# Substitutions in an antibody Fv against a GreA/GreB domain protein

The target was a bacterial transcription elongation factor GreA/GreB C-terminal domain-containing protein.

Target sequence: MNTENLLIKKTDFEKISHLVSQNNSDLAALLDEELQRASIVEDGELPVDVASMNSTISFVDLDAKKEQTVTLVYPHEASLEENKVSILAPIGAALIGLRVGQSIKWPLPNGKNRNLQVTAVNS

Starting Fv, numbered sequentially along each chain: VH: QVELVQSGAEVKKPGESLKISCKGSGYDFTDYNIGWVRQAPGKGLEWMGIIDPEDSGTRYSPSFQGQVTISADKSISTAYLQWSSLKASDTAMYYCATIDKDVYILQYWGQGTLVTVSS VL: DIALTQPASVSGSPGQSITISCTGTSSDVGRFNLVSWYQQHPGKAPKLMIYDVSIRRSGVSNRFSGSKSGNTASLTISGLQAEDEADYYCSSFLFRKYAVVFGGGTKLTVL

All structures and binding changes here were predicted by a model rather than measured.

Round 1. VH D52→Y replaced a CDR-H2 aspartate that lay against target P109 and formed a salt bridge with target R114. With this substitution, predicted binding went down sharply. The variant could not be placed reliably on the target. Losing the charge pair probably hurt, and the bulky ring may have added crowding.

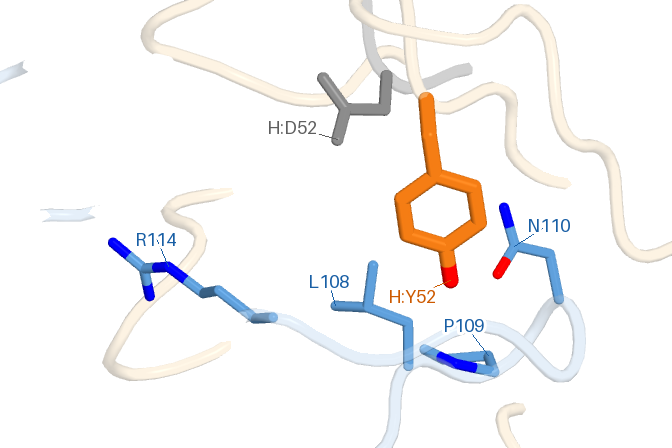
VH D52→Y near target P109 and R114, with the old side chain gray, the new one orange and target residues blue. Dashes in these pictures mark polar contacts in a single prediction; the description keeps to bonds found in a majority of the models.

Round 2. VH D52→G removed the same side chain from beside target P109 and R114. The variant showed a predicted affinity loss, again with an uncertain pose. Since glycine cannot crowd anything, the missing carboxylate was the likeliest cause common to both substitutions.

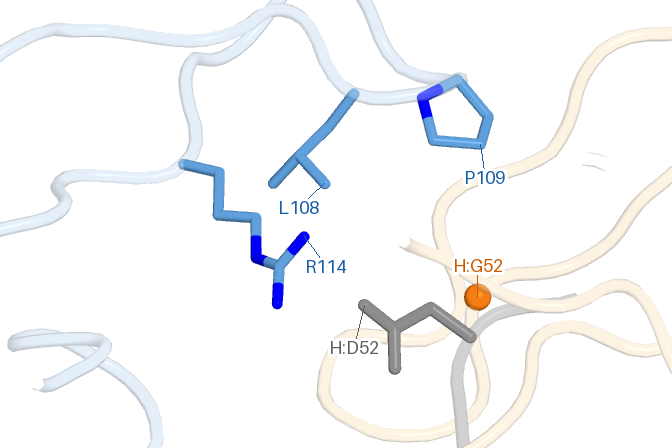
VH D52→G beside target L108, P109 and R114.

Round 3. VL G30→T added a side chain in CDR-L1, where glycine had only grazed target N24, S25 and D26. The prediction marked this Fv as a poorer binder, and the starting design remained the incumbent. No dependable pose emerged, so the contacts offered no explanation.

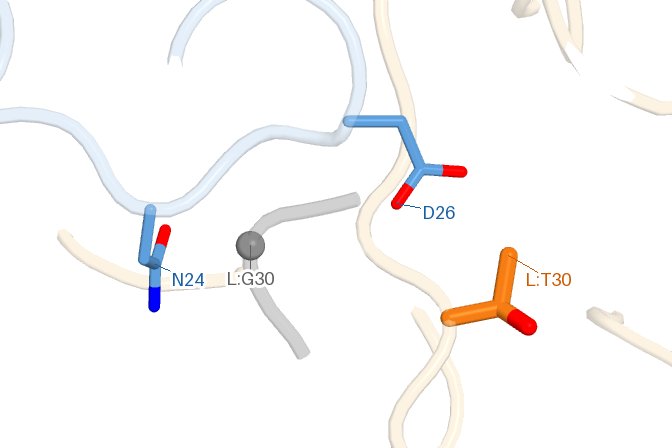
VL G30→T laid onto the earlier design's pose, with target N24 and D26.

Round 4. VH D102→L changed a CDR-H3 aspartate that hydrogen-bonded to target Q68 and rested on target I91. As far as predicted binding went, this was highly beneficial, and the variant became the incumbent. Leucine nestled against target F59, I91 and W106. Elsewhere, VL R31 picked up target N24, while VH V103 lost target V85. This hydrophobic patch probably suited leucine much better than a carboxylate, which is costly to remove from water.

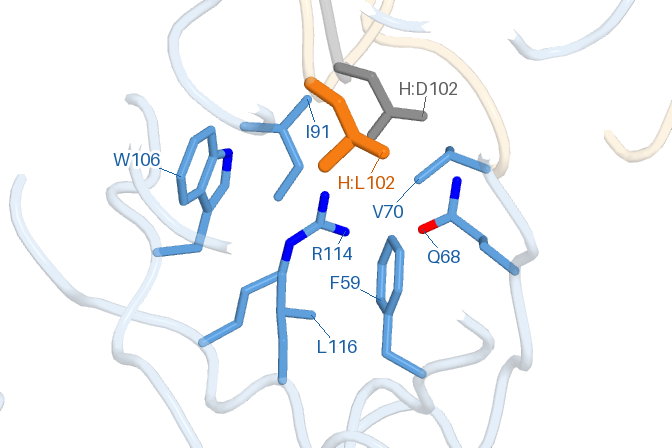
VH D102→L among target F59, Q68, I91 and W106.

Round 5. VH R59→I replaced a CDR-H2 arginine that lay along target P109 and hydrogen-bonded to its backbone. The model said the interface weakened greatly. Isoleucine still touched the proline but could not supply the bond. Contacts from VH I50 to target P109 and VL R31 to target N24 also disappeared, and a new hydrogen bond from VH D55 to target N110 apparently did not compensate.

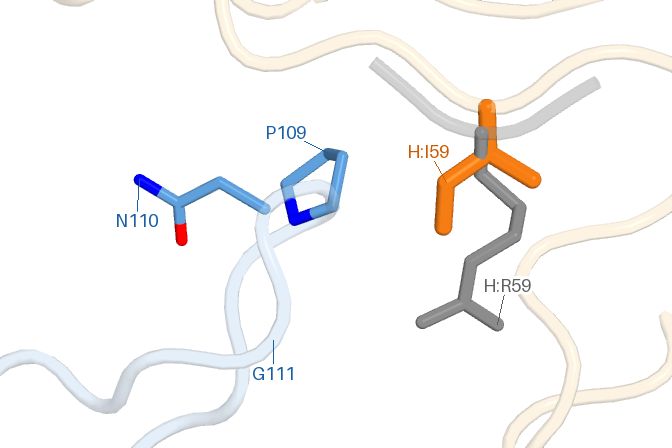
VH R59→I beside target P109, N110 and G111.

Round 6. VL N33→F put an aromatic ring in CDR-L1, where asparagine skimmed target S25, D26 and L27. On making it, predicted binding stayed about where it was. Phenylalanine only brushed target S25, presumably burying too little surface to matter.

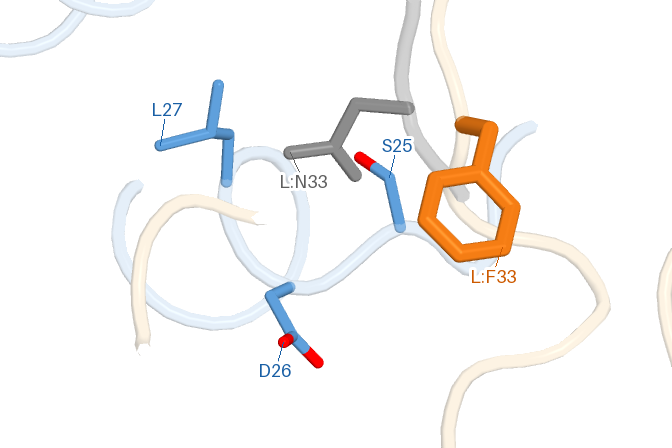
VL N33→F near target S25, D26 and L27.

Round 7. VL N33→H placed a smaller, polar ring at the same loose contact with target S25 to L27. The variant came out at roughly equal predicted affinity. Histidine packed against target S25, L27 and L88 and hydrogen-bonded to the backbone of that last residue. These extra contacts brought no clear benefit, perhaps because burying a polar ring offset them.

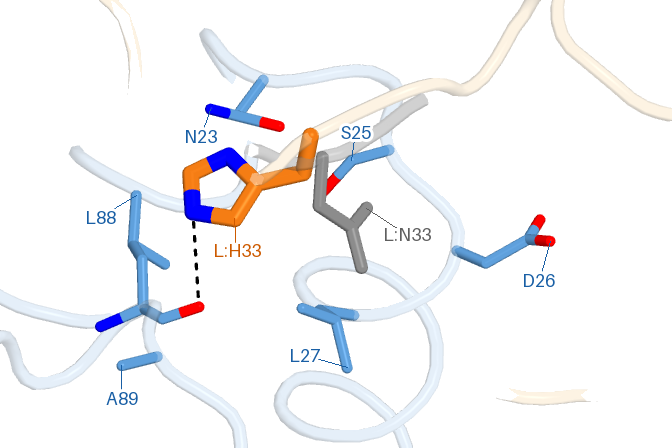
VL N33→H with target S25, L27 and L88.

Round 8. VL N33→K introduced a positive charge where the asparagine lightly met target S25 to L27. This Fv was predicted to bind worse, and asparagine stayed. Lysine made only glancing contact with target S25 and L88, and VL R31 lost target N24. A charge without a partner may have been harder to accommodate than either ring.

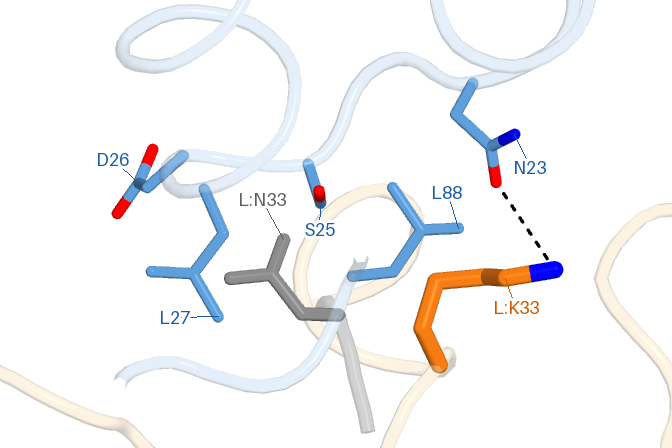
VL N33→K near target S25, D26 and L88.

Round 9. VL G30→V replaced the glycine that, in the incumbent, just reached target D26. For predicted binding, the substitution was about neutral. Valine found no persistent target contact, and VL F95 lost target L27. The similarly shaped threonine had been tried in a different background, and the contacts did not explain why the two differed.

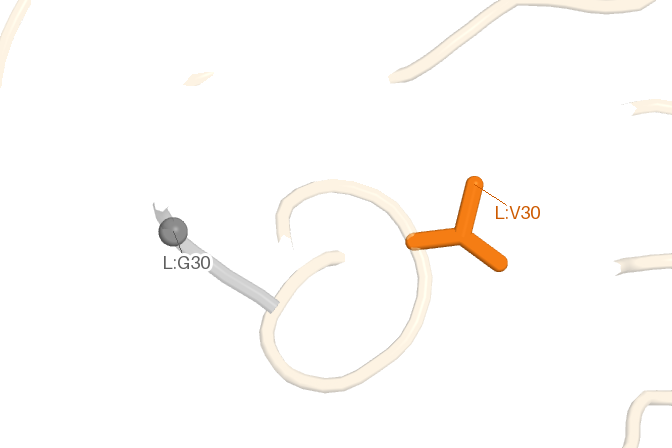
VL G30→V, with the old binder laid onto the new pose and no target residue close enough to draw.

Round 10. VH Q107→E put a charge on a CDR-H3 side chain that leaned on target L80. The model left the interface about as strong as before. Glutamate scarcely reached that leucine. VL S58 gained a hydrogen bond to target E81, while VL R31 and F95 lost target N24 and L27 respectively, so small changes may have cancelled.

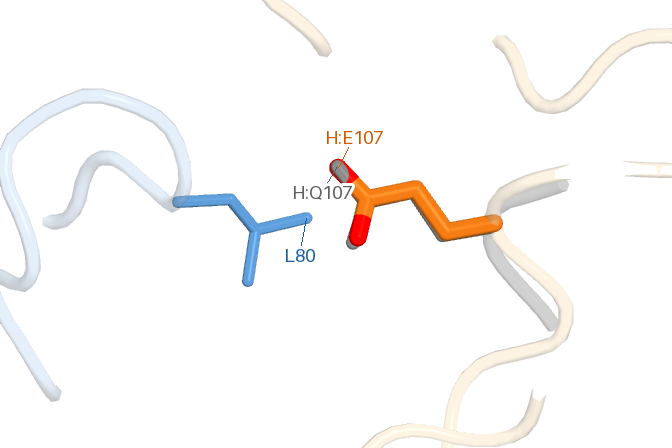
VH Q107→E beside target L80.

Round 11. VH I105→V trimmed one carbon from another CDR-H3 residue resting on target L80. With this substitution, predicted binding went up, and it joined VH L102 in the incumbent. Valine kept the contact, VH V103 now reached target L80 too, and VL R57 formed a salt bridge with target E81, although VL R31 lost target N24. The smaller side chain may have let this target loop settle more snugly.

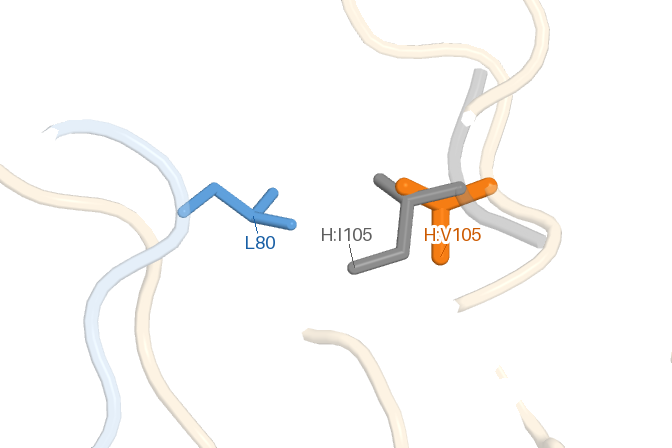
VH I105→V beside target L80.

Round 12. VH D31→E lengthened a CDR-H1 acid that was salt-bridged to target K66. The result was approximate parity in predicted affinity. Glutamate held no stable target contact, but VL R31 gained a backbone hydrogen bond with target D26, and VL F95 met target W106 and P107. Either these compensated or the bridge had contributed little.

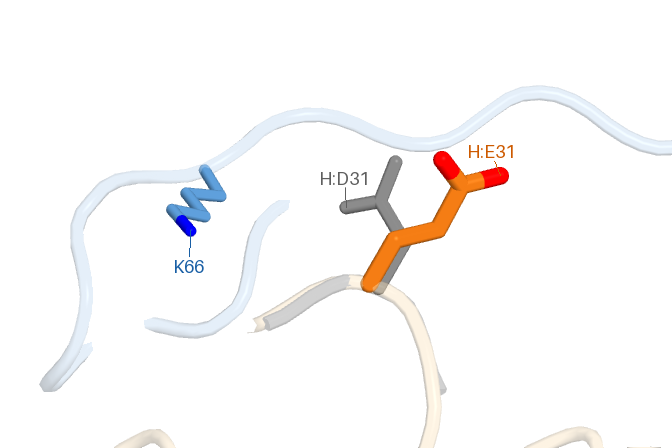
VH D31→E near target K66.

Round 13. VH D100→V replaced a CDR-H3 aspartate that only grazed target L80. The prediction labelled this Fv a much poorer binder. Valine's contact was just as slight, but the VH K101 backbone lost its hydrogen bond to target W106. The aspartate may therefore have served to hold the loop in shape.

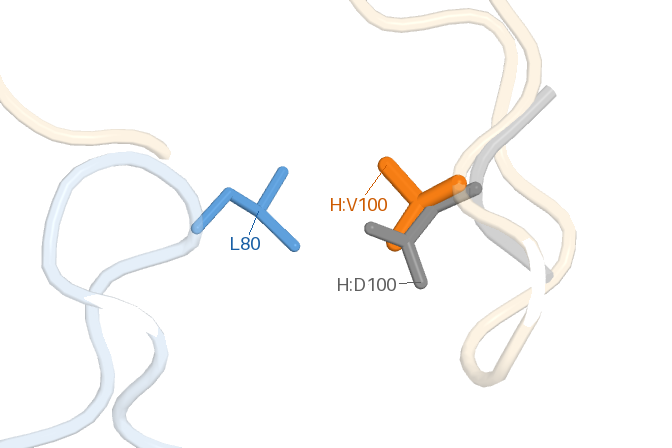
VH D100→V near target L80.

Round 14. VH Q107→I exchanged the glutamine lying against target L80 for a hydrophobic residue. In terms of modelled binding, the change was essentially neutral. Isoleucine kept that contact while VH V103 lost its own with the same leucine, suggesting no net gain in packing.

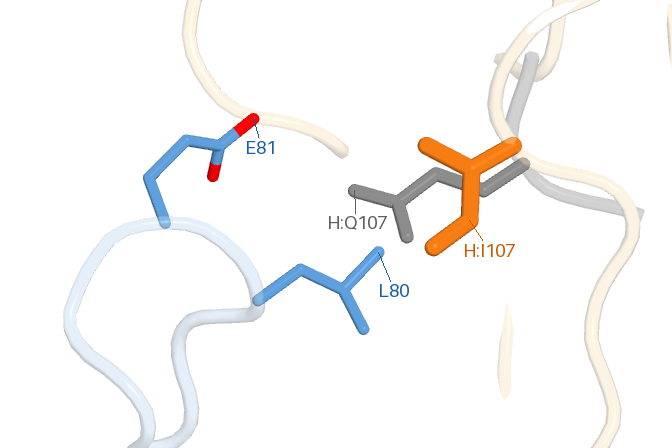
VH Q107→I with target L80 and E81.

Round 15. VH Y108→K altered a CDR-H3 tyrosine that had no lasting contact with the target. According to the model, interface strength was largely unchanged. Lysine found no partner either, although VL F95 gained target P107. The position probably lay too far out to matter.

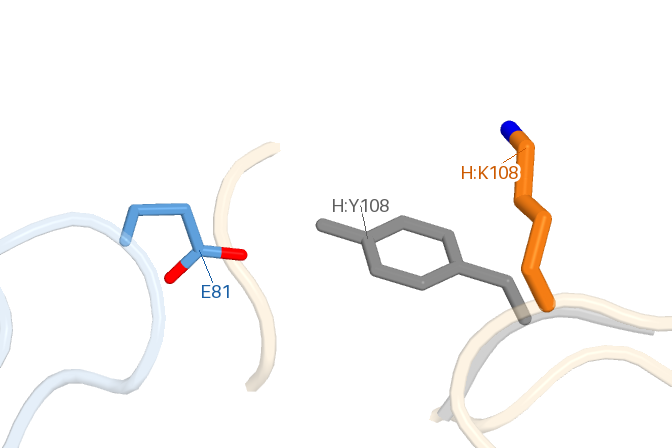
VH Y108→K with target E81.

Round 16. VL I55→Y enlarged a CDR-L2 residue seated against target P75 and A78. Once it was made, predicted binding fell steeply. Tyrosine kept only the alanine contact. Its long, flat ring probably fitted this spot less well than compact isoleucine, though one lost contact hardly explained so large a drop.

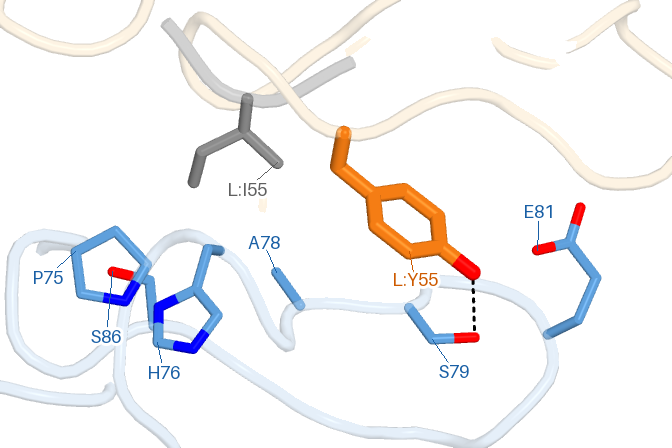
VL I55→Y near target P75, H76 and A78.

Round 17. VH Y104→W replaced a CDR-H3 tyrosine that packed against target P90 and W106 and hydrogen-bonded to the latter. The variant showed a predicted affinity gain and became the incumbent. Tryptophan spanned target P90, P107, L108 and P109. CDR-H2 contacts also shifted: VH D52 and R59 let go of target P109, VH I50 and G57 engaged target N110, and VH D55 formed a salt bridge with target K112. The broader ring probably covered the proline-rich surface better, though the rearrangement may have contributed.

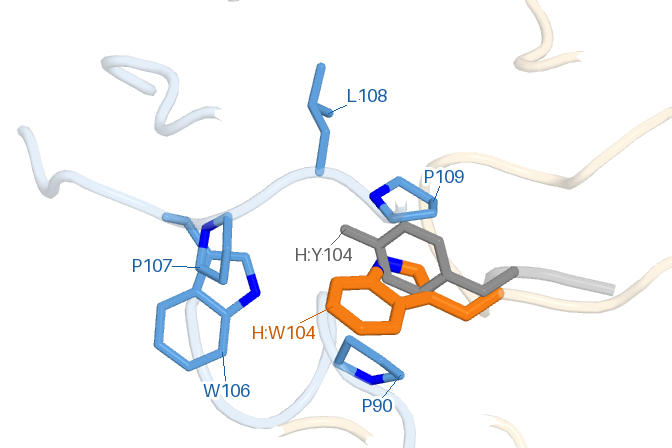
VH Y104→W among target P90, W106, P107, L108 and P109.

The best design carried VH D102→L, I105→V and Y104→W. It had a confidently modelled interface and was predicted to bind far better than the starting Fv.

Final sequences: VH: QVELVQSGAEVKKPGESLKISCKGSGYDFTDYNIGWVRQAPGKGLEWMGIIDPEDSGTRYSPSFQGQVTISADKSISTAYLQWSSLKASDTAMYYCATIDKLVWVLQYWGQGTLVTVSS VL: DIALTQPASVSGSPGQSITISCTGTSSDVGRFNLVSWYQQHPGKAPKLMIYDVSIRRSGVSNRFSGSKSGNTASLTISGLQAEDEADYYCSSFLFRKYAVVFGGGTKLTVL

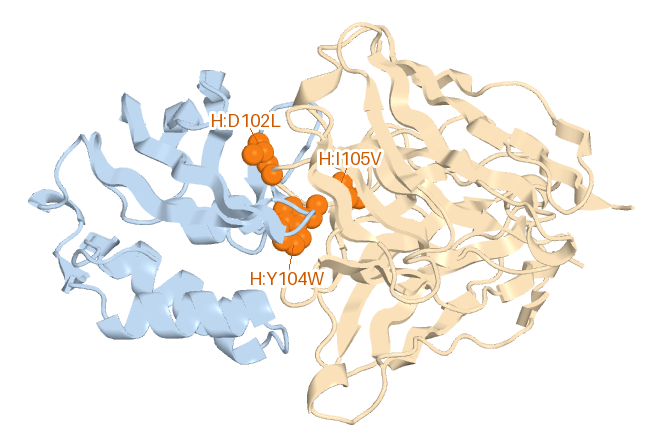
The final complex, with the target pale blue, the binder pale orange and side chains that differ from the start as orange spheres.

Against this target, the predictions favored a hydrophobic CDR-H3 with carefully sized side chains: leucine at VH 102 for target F59 and I91, tryptophan at VH 104 for target P90 and P107 to P109, and valine at VH 105 near target L80. Around that core, the modelled complex paired VH D28, D31 and E54 with target K66, and VH D52 and D55 with target R114. VL L34 and F95 added hydrophobic cover over target L27 and P90.

The predictions also favored keeping aspartate at VH 52 and VH 100 and compact isoleucine at VL 55. Arginine was strongly preferred to isoleucine at VH 59, though that was tested before VH W104 changed its surroundings. Lysine at VL 33 and, in the starting background, threonine at VL 30 were disfavored, while the substitutions tried at VH 31, 107 and 108 offered no expected gain.